# Designing a minibinder for a Streptomyces SRPBCC family protein

Target sequence: MRRPGRGSGASPRHPDRTTPPLGPAPSGSPHHRPENELMTTFSKKQQYTASASTVWGLIGDFYSVESWMPGIAGTVADTGRRTRTLTLHDGGRLVERLLDEGKRFHHYRFDDPGPLPVRDFTARITVVEEGPDRSAIEWTGSFEPVPGVLGDEAAAGVGGFYQVCLDRITALLGT

Starting binder: GYLEEIFLTLKPKFIRFLIEVRLDYVGITDYTIEIEPEGDKYVVTARVSLKSLDSPDEFEEELLDQRGDFPYEFESYLR

Structure prediction before any mutation:
Amino acid sequence: MRRPGRGSGASPRHPDRTTPPLGPAPSGSPHHRPENELMTTFSKKQQYTASASTVWGLIGDFYSVESWMPGIAGTVADTGRRTRTLTLHDGGRLVERLLDEGKRFHHYRFDDPGPLPVRDFTARITVVEEGPDRSAIEWTGSFEPVPGVLGDEAAAGVGGFYQVCLDRITALLGT
Amino acid sequence: GYLEEIFLTLKPKFIRFLIEVRLDYVGITDYTIEIEPEGDKYVVTARVSLKSLDSPDEFEEELLDQRGDFPYEFESYLR
């Protein structure tokens, strides 16, 4: 990688990054956690000079991701449980469950987040038609960071992984 | 480098995953990664075998010799 990246801009270091919150002065924090208070979100959009059908052809099989997800060494499908088990290069595993799908979207969760510092993770990836030879992928999701991890750092890491996947798709399309 | 500071609260297994994603993206398959805490951050050392690269050159060797300091950023290594 060059000093300015040739992919998308990296996740820059910025002042809104913080050390863990002060919340655990002995007693106050653990009991005020409704689901929404800790929910961290991410949203990515990347455009392609290819039809939505072409892009969906690359990513639309929930159970086959190695061609477009760098960092994944293997995939084991269990279509009866609607899960994919992704083997990582260090031997770790990430287990994802398909919750819903349609013409050009998958909605899924992590059943086992593996090394990713997230809980209650869900995401939706959608291929959007923007013209006969133009499309976009919208990739959004939410999670609670695991205790001790800042949500912004977890989101930057997950977002960074997903960004590399989006860039691989550009490379596969030859554009 | 840049990745070093983004990981102030992240765990080593996640940091390793993020680095391995980028190594896989650039086509590096023969490497070692060591991650050691140092103060309030992690120091990452990535050593890459030049045999696993299609066109390695002096540029990549210099980046890899910076032991323990940073995840690599060498986009020019892809050319």
């Amino acid at each position: 990688m060059r000093r300015p990246g040739r992919g998308s801009g990296a996740s820059p270091r910025h002042p809104d990054r913080t050390t863990p919150p002060l919340g655990p002065a002995p007693s106050g924090s653990p009991h005020h956690r409704p689901e929404n208070e800790l929910m961290t979100t991410f949203s990515k959009k990347q455009q392609y000079t290819a039809s939505a059908s072409t892009v969906w052809g690359l990513i639309g099989d929930f159970y086959s991701v190695e061609s477009w997800m760098p960092g994944i060494a293997g995939t084991v499908a269990d279509t009866g449980r609607r899960t994919r088990t992704l083997t990582l290069h260090d031997g770790g595993r990430l287990v994802e469950r398909l919750l819903d799908e349609g013409k050009r979207f998958h909605h899924y969760r992590f059943d086992d987040p593996g090394p990713l510092p997230v809980r209650d993770f869900t995401a939706r990836i959608t291929v959007v038609e923007e013209g006969p030879d133009r499309s976009a992928i919208e990739w959004t999701g939410s999670f609670e960071p695991v205790p001790g991890v800042l949500g912004d750092e977890a989101a930057a890491g997950v977002g960074g992984f997903y960004q590399v996947c989006l860039d691989r798709i550009t490379a596969l399309l030859g554009t | 480098g840049y990745l070093e500071e983004i990981f102030l609260t992240l765990k080593p297994k996640f940091i390793r995953f993020l680095i391995e994603v980028r190594l896989d993206y650039v086509g590096i398959t023969d490497y070692t990664i060591e991650i050691e805490p140092e103060g309030d951050k992690y120091v990452v050392t990535a050593r890459v075998s030049l045999k696993s690269l299609d066109s390695p050159d002096e540029f990549e060797e210099e980046l890899l010799d910076q032991r323990g300091d940073f995840p690599y950023e060498f986009e020019s290594y892809l050319r």

All structures and binding outcomes here come from computer predictions of the complex, not from measurements.

## Step 1

Q: What consequence does p.Tyr2Val/p.Tyr25Glu have for predicted binding?

A: It becomes weaker, so the starting binder remains the current lead. Binder Tyr25, in helix 1, lies against target Pro70, Val164, Asp167 and Arg168. Glutamate forms a salt bridge with Arg168 but loses Asp167, and may be a poor substitute for the broad ring. The strand 1 swap also removes a faint touch on target Arg13, so neither can be blamed alone.

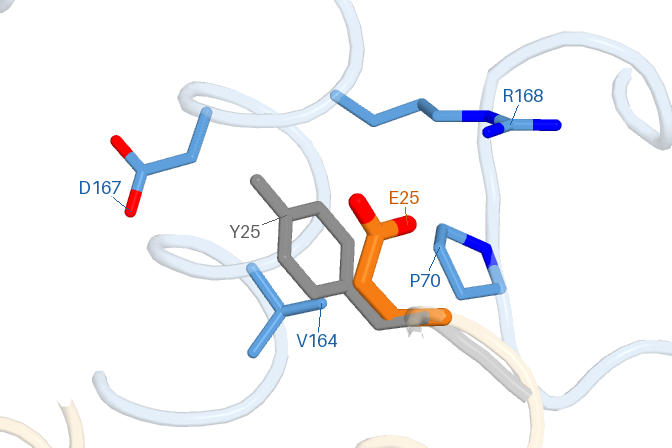
The p.Tyr25Glu swap, with the old side chain gray, the new one orange, and target Pro70, Val164, Asp167 and Arg168 blue. Each close-up shows one of several predicted models, with close polar atoms joined by dashes; the discussion ignores those that don't recur across predictions.

## Step 2

Q: Would you expect p.Tyr25Lys/p.Glu75Met to destabilise the complex?

A: Yes, it is likely destabilised. Binder Lys25 pairs with target Asp167 but loses Arg168, while the strand 4 swap gives up light contact with target Arg2, Pro4 and Gly5. Either charge at position 25 finds a partner, yet neither double swap is favored.

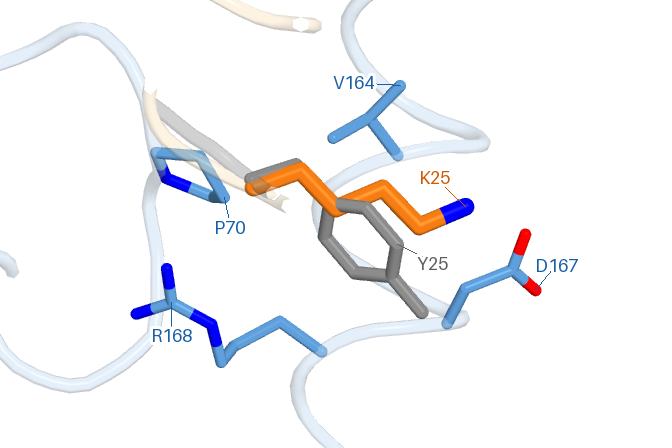
The p.Tyr25Lys swap beside target Pro70, Val164, Asp167 and Arg168.

## Step 3

Q: Does p.Val21Ile/p.Asp24Leu improve predicted binding?

A: No, it makes it far worse. Both helix 1 positions lose target Pro70 and Gly71. Leucine's side chain cannot make the hydrogen bonds that binder Asp24 forms with target His89 and the Gly71 backbone, and the larger Ile21 may fit less snugly. Their effects are not separated.

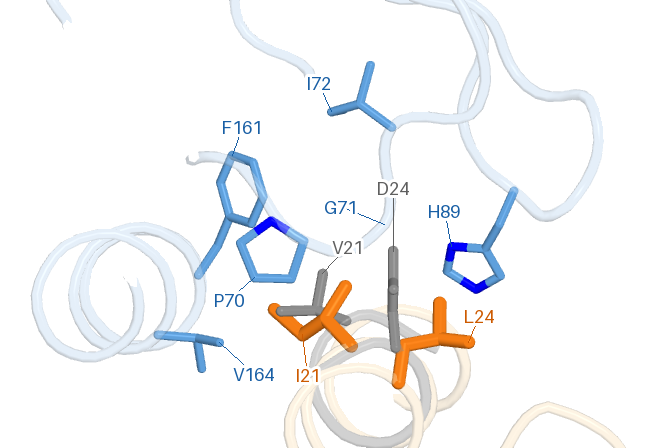
The p.Val21Ile/p.Asp24Leu swaps near target Pro70, Gly71, His89, Phe161 and Val164.

## Step 4

Q: How does p.Phe17Ile/p.Leu18Arg affect predicted binding?

A: It becomes much weaker, and the binder cannot be placed reliably. In the current lead, helix 1 sets Phe17 against target Leu88, Leu116 and Phe161, and Leu18 against target Gly157. Removing a ring and adding a charge plausibly spoils this hydrophobic fit.

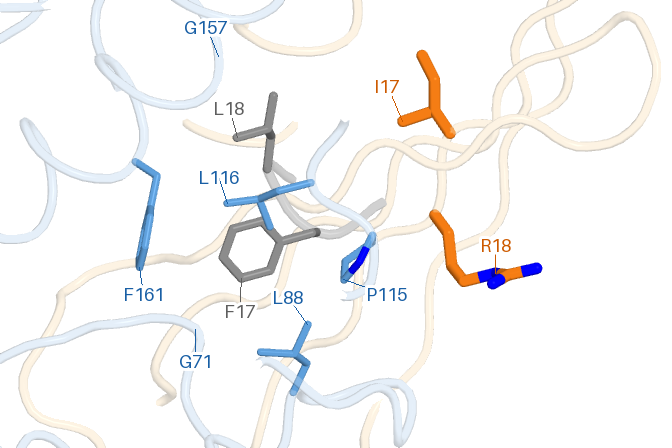
The p.Phe17Ile/p.Leu18Arg variant laid onto the earlier pose, near target Leu88, Leu116, Gly157 and Phe161.

## Step 5

Q: Would you expect p.Phe14Tyr/p.Tyr31Asp to destabilise the complex?

A: Yes, it is likely less stable. In helix 1, Tyr14 keeps target Leu116, Pro117 and Gly157, loses Pro115 and hydrogen-bonds to the Glu153 backbone. The strand 2 swap removes a slight contact with target His89. Either change could be responsible, despite the added bond.

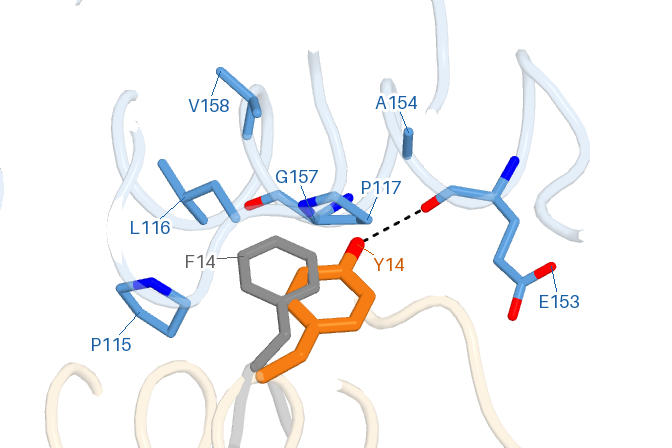
The p.Phe14Tyr swap among target Pro115, Leu116, Pro117, Glu153 and Gly157.

## Step 6

Q: Does p.Phe7Tyr/p.Tyr25Arg improve predicted binding?

A: No, it is far worse, with no dependable placement. Binder Phe7, in strand 1, only grazes target Glu153, whereas Tyr25 has broad contact. Every charged replacement at position 25 has fared worse, suggesting that the ring matters, though each came with another swap.

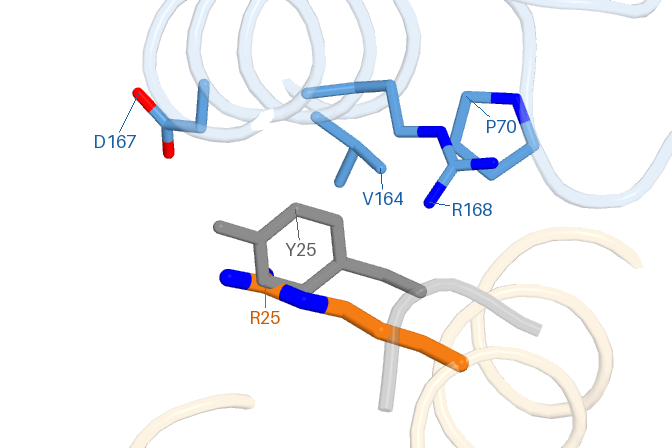
The p.Tyr25Arg swap beside target Pro70, Val164, Asp167 and Arg168.

## Step 7

Q: What does p.Phe7Met/p.Phe17Arg do to predicted binding?

A: It weakens it greatly, again leaving the pose uncertain. Arginine is a poor chemical match for target Leu88, Leu116 and Phe161. Together with step 4, this suggests that binder position 17 needs its large hydrophobic ring, although losing Phe7 may contribute.

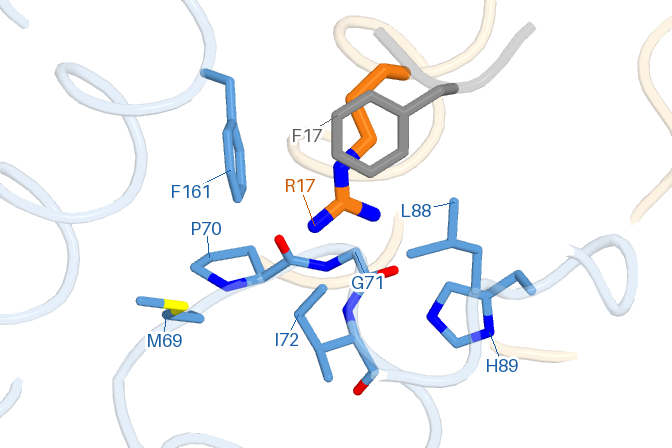
The p.Phe17Arg swap laid onto the earlier pose, near target Pro70, Leu88, His89 and Phe161.

## Step 8

Q: Would you expect p.Lys11Phe/p.Arg22Gln to destabilise the complex?

A: No, it is likely stabilised, and this variant becomes the current lead. Binder Lys11, in a loop, has no lasting contact, but phenylalanine reaches target Val149. In helix 1, Gln22 only brushes target Val164, which arginine rested against. The added hydrophobic contact is a plausible reason, but the pose shifts and neither swap is tried alone.

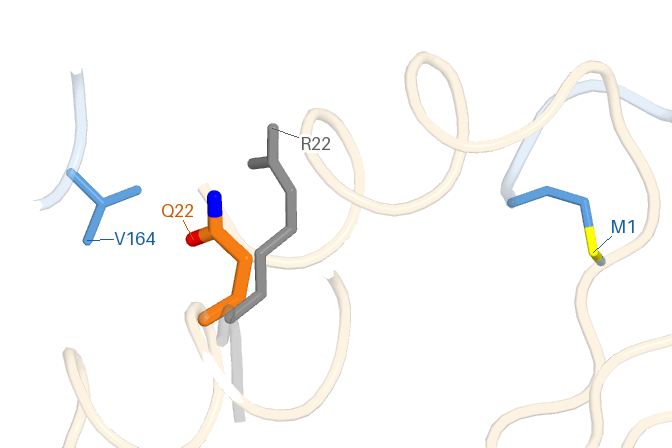
The p.Arg22Gln swap with target Met1 and Val164.

## Step 9

Q: Does p.Leu10Lys/p.Tyr72Phe improve predicted binding?

A: No, it is roughly neutral, and neither loop swap is kept. The binder takes a different pose. Its Leu10 lay against target Pro115 and Pro117, whereas lysine just skims Gly148. Binder Phe72 meets target Glu153, where tyrosine had no stable contact.

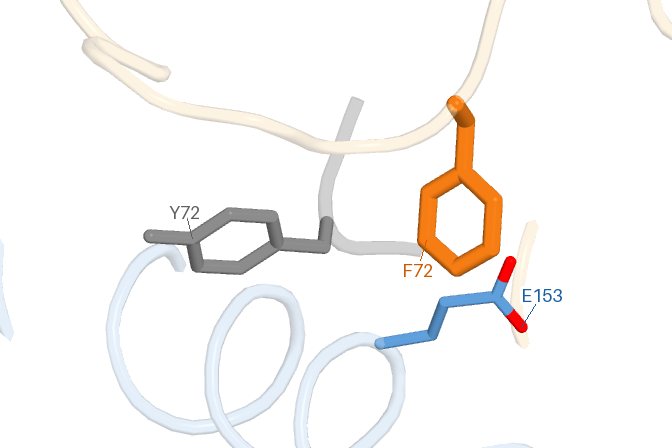
The p.Tyr72Phe swap near target Glu153, with the old binder laid onto the new pose.

## Step 10

Q: What consequence does p.Leu10Lys alone have for predicted binding?

A: It becomes stronger, and the swap joins the current lead. Binder position 10 again trades target Pro115 and Pro117 for a glancing touch on Gly148, which cannot explain the gain. The different pose may, with binder Phe70 against target Pro117, Val149, Ala154 and Gly157. By comparison, p.Tyr72Phe appears to cancel the benefit in step 9.

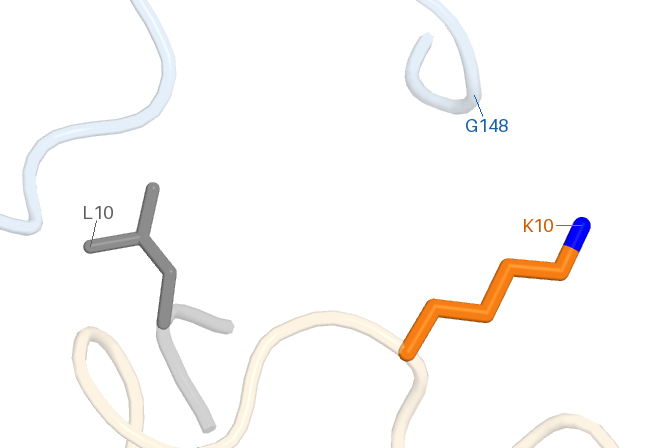
The p.Leu10Lys swap near target Gly148, with the old binder laid onto the new pose.

## Step 11

Q: Would you expect p.Arg16Gln to destabilise the complex?

A: Yes, it is likely destabilised. Both side chains touch target Asp90 from helix 1, but glutamine lacks the complementary positive charge. That may matter, even though binder Lys13 now forms a salt bridge with Asp90. Binder Phe70 also loses target Ala154 as the pose shifts.

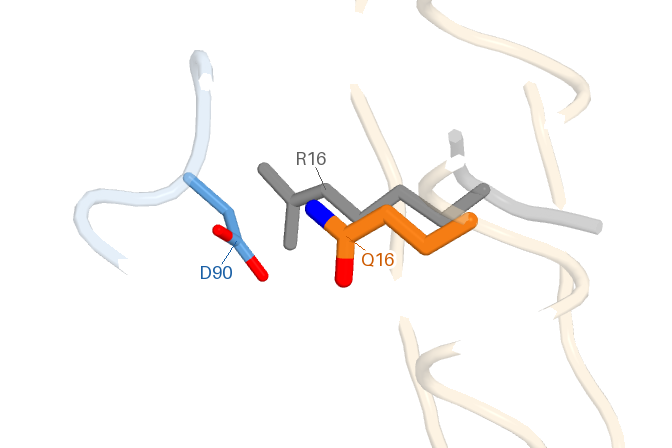
The p.Arg16Gln swap beside target Asp90, with the old binder laid onto the new pose.

## Step 12

Q: Does p.Asp57Asn improve predicted binding?

A: No, it makes it worse. Binder Asp57, in helix 2, loses only a marginal contact with target Met1. The cost may be indirect: the pose shifts, parting binder Phe14 from target Pro115 and binder Phe70 from target Pro117 and Val149.

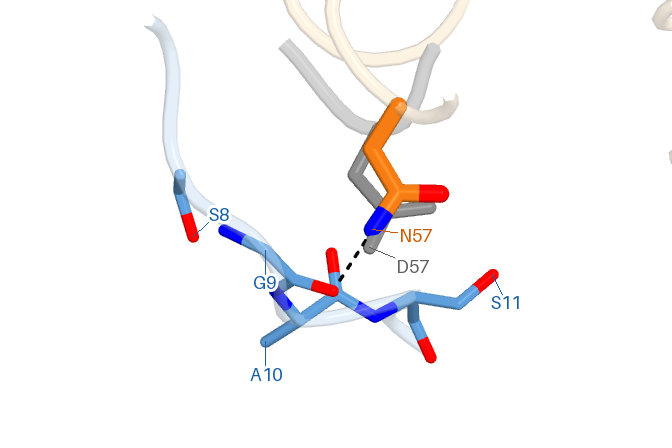
The p.Asp57Asn swap near target Ser8, Gly9, Ala10 and Ser11, with the old binder laid onto the new pose.

## Step 13

Q: How does p.Phe70Tyr/p.Phe74Leu affect predicted binding?

A: It becomes far weaker. Binder loop residue 70 loses target Pro117, Val149, Ala154 and Gly157, perhaps because a hydroxyl suits that nonpolar patch badly. The strand 4 swap also drops light contact with target Arg3, Pro4 and Gly5, and may share the blame.

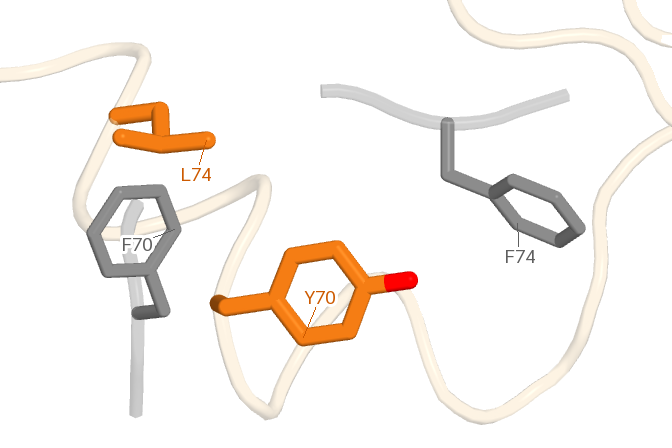
The p.Phe70Tyr/p.Phe74Leu swaps, with the old binder laid onto the new pose and no target residue close enough to draw.

## Step 14

Q: Would you expect p.Tyr72Phe/p.Leu78Ile to destabilise the complex?

A: Yes, stability likely falls. Binder residue 72 exchanges a faint touch on target Arg6 for contact with Glu153, while residue 78, in strand 4, makes no lasting contact either way. Elsewhere, binder Gln66 loses target Gly160 and Val164, which may offset the gain.

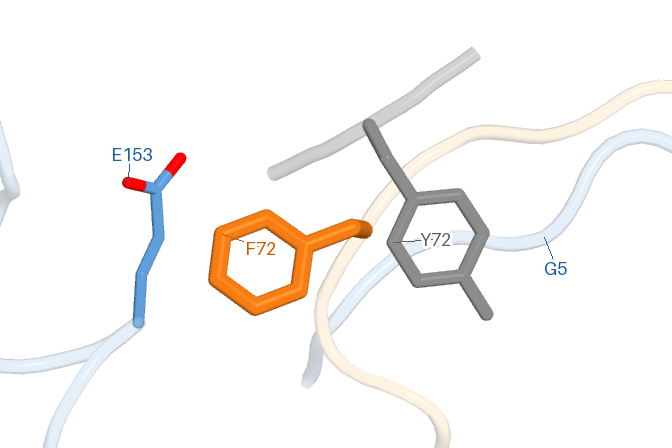
The p.Tyr72Phe swap with target Gly5 and Glu153.

## Step 15

Q: Does p.Leu78Ile alone improve predicted binding?

A: No, it makes it worse, so step 14's decline cannot simply be assigned to p.Tyr72Phe. Neither leucine nor isoleucine engages the target steadily, and binder Ser76 even gains a backbone hydrogen bond with target Met1. The contacts do not explain this result.

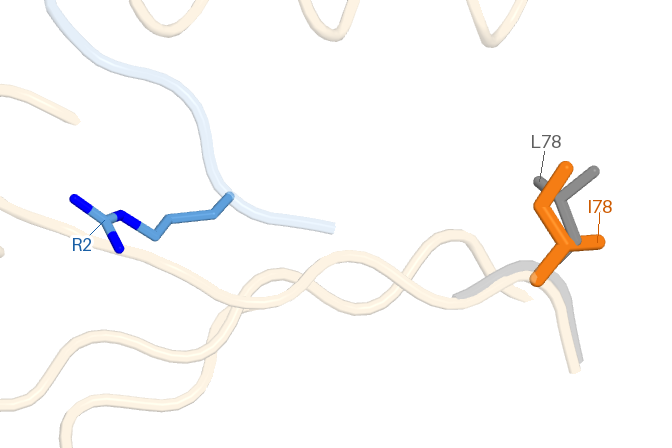
The p.Leu78Ile swap near target Arg2.

## Step 16

Q: What does p.Tyr31Ala do to predicted binding?

A: It weakens it greatly. Binder Tyr31 only grazes target His89, yet without it the pose shifts: binder Gln66 loses target Gly160 and Val164, and binder Phe70 loses target Pro117. The ring may support the binder's own structure, which would also fit step 5.

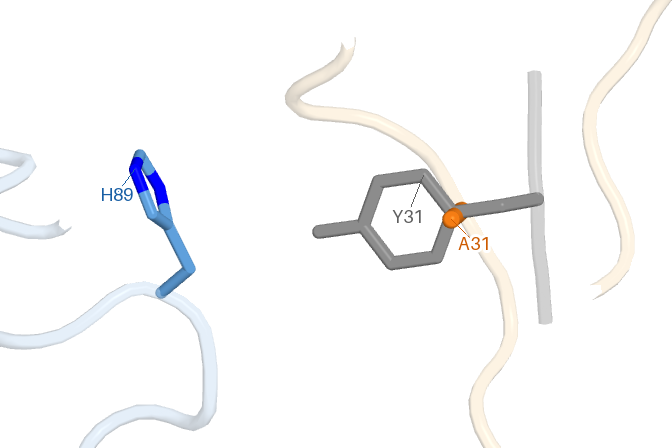
The p.Tyr31Ala swap beside target His89.

## Step 17

Q: Would you expect p.Pro71Lys to destabilise the complex?

A: Yes, it is likely much less stable. Binder Pro71 rests on target Val149 and Glu153, and lysine holds neither, despite the glutamate's opposite charge. Neighbouring Phe70 loses target Pro117, Val149 and Ala154. Proline's rigidity probably keeps this binder loop in shape.

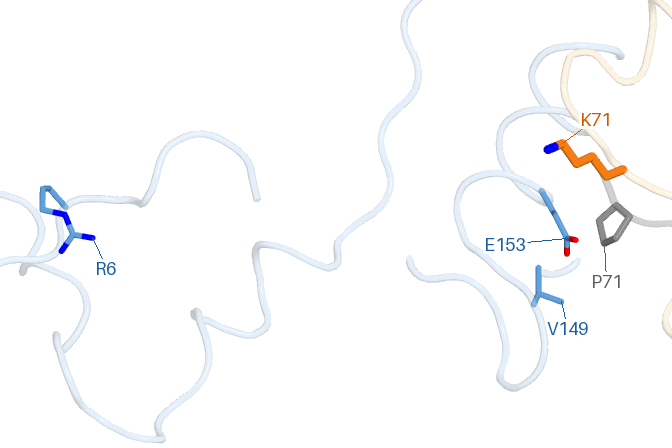
The p.Pro71Lys swap near target Arg6, Val149 and Glu153.

## Step 18

Q: Does p.Asp69Asn improve predicted binding?

A: No, it makes it worse. Binder Asp69 forms a salt bridge with target Arg6, while neutral asparagine merely brushes Ala156. Binder Phe70 also slips off target Pro117 and Val149, suggesting that the charge helps position the loop.

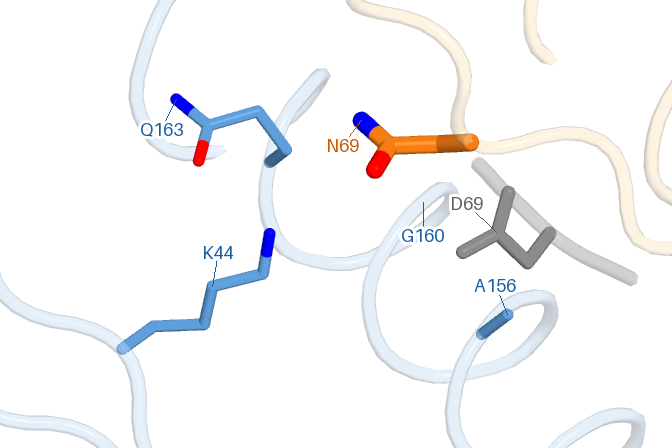
The p.Asp69Asn swap near target Lys44, Ala156, Gly160 and Gln163, with the old binder laid onto the new pose.

## What this target wants

The best design comes from step 10 and carries p.Leu10Lys/p.Lys11Phe/p.Arg22Gln. It is predicted to bind far better than the start, with a confidently modelled interface.

Final binder: GYLEEIFLTKFPKFIRFLIEVQLDYVGITDYTIEIEPEGDKYVVTARVSLKSLDSPDEFEEELLDQRGDFPYEFESYLR

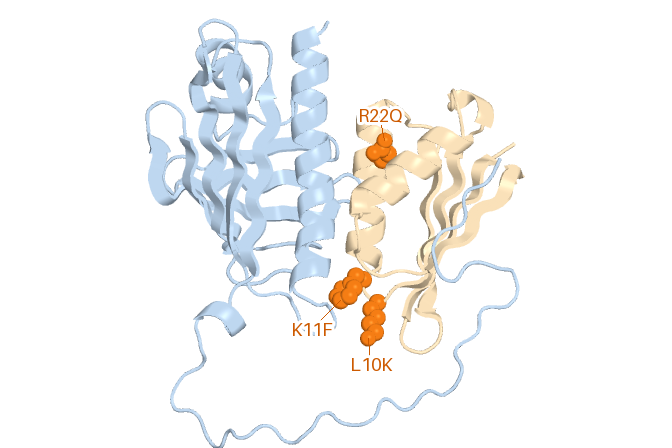
The whole final complex, with the target pale blue, the binder pale orange and the side chains that differ from the start as orange spheres.

The predictions favor a largely hydrophobic face on binder helix 1: Phe14 at target Pro115 to Pro117, Phe17 at Leu88, Leu116 and Phe161, compact Val21 at Pro70 and Gly71, and aromatic Tyr25 at Val164 and Arg168. Binder loop residues Phe11, Phe70 and rigid Pro71 gather around target Val149. Much of this evidence comes from paired swaps, so individual preferences remain tentative.

They also favor complementary polar groups: binder Arg16 by target Asp90, binder Asp24 hydrogen-bonded to target Gly71 and His89, and binder Asp69 paired with target Arg6. Lysine is preferred to leucine at binder position 10, apparently through the pose.

The predictions argue against putting charges in place of binder Phe17, Tyr25 or Pro71, adding hydroxyls to Phe14 or Phe70, and neutralising Arg16, Asp24 or Asp69. They also favor leaving binder Tyr31, Asp57 and Leu78 alone, since swaps there weaken modelled binding despite little direct contact.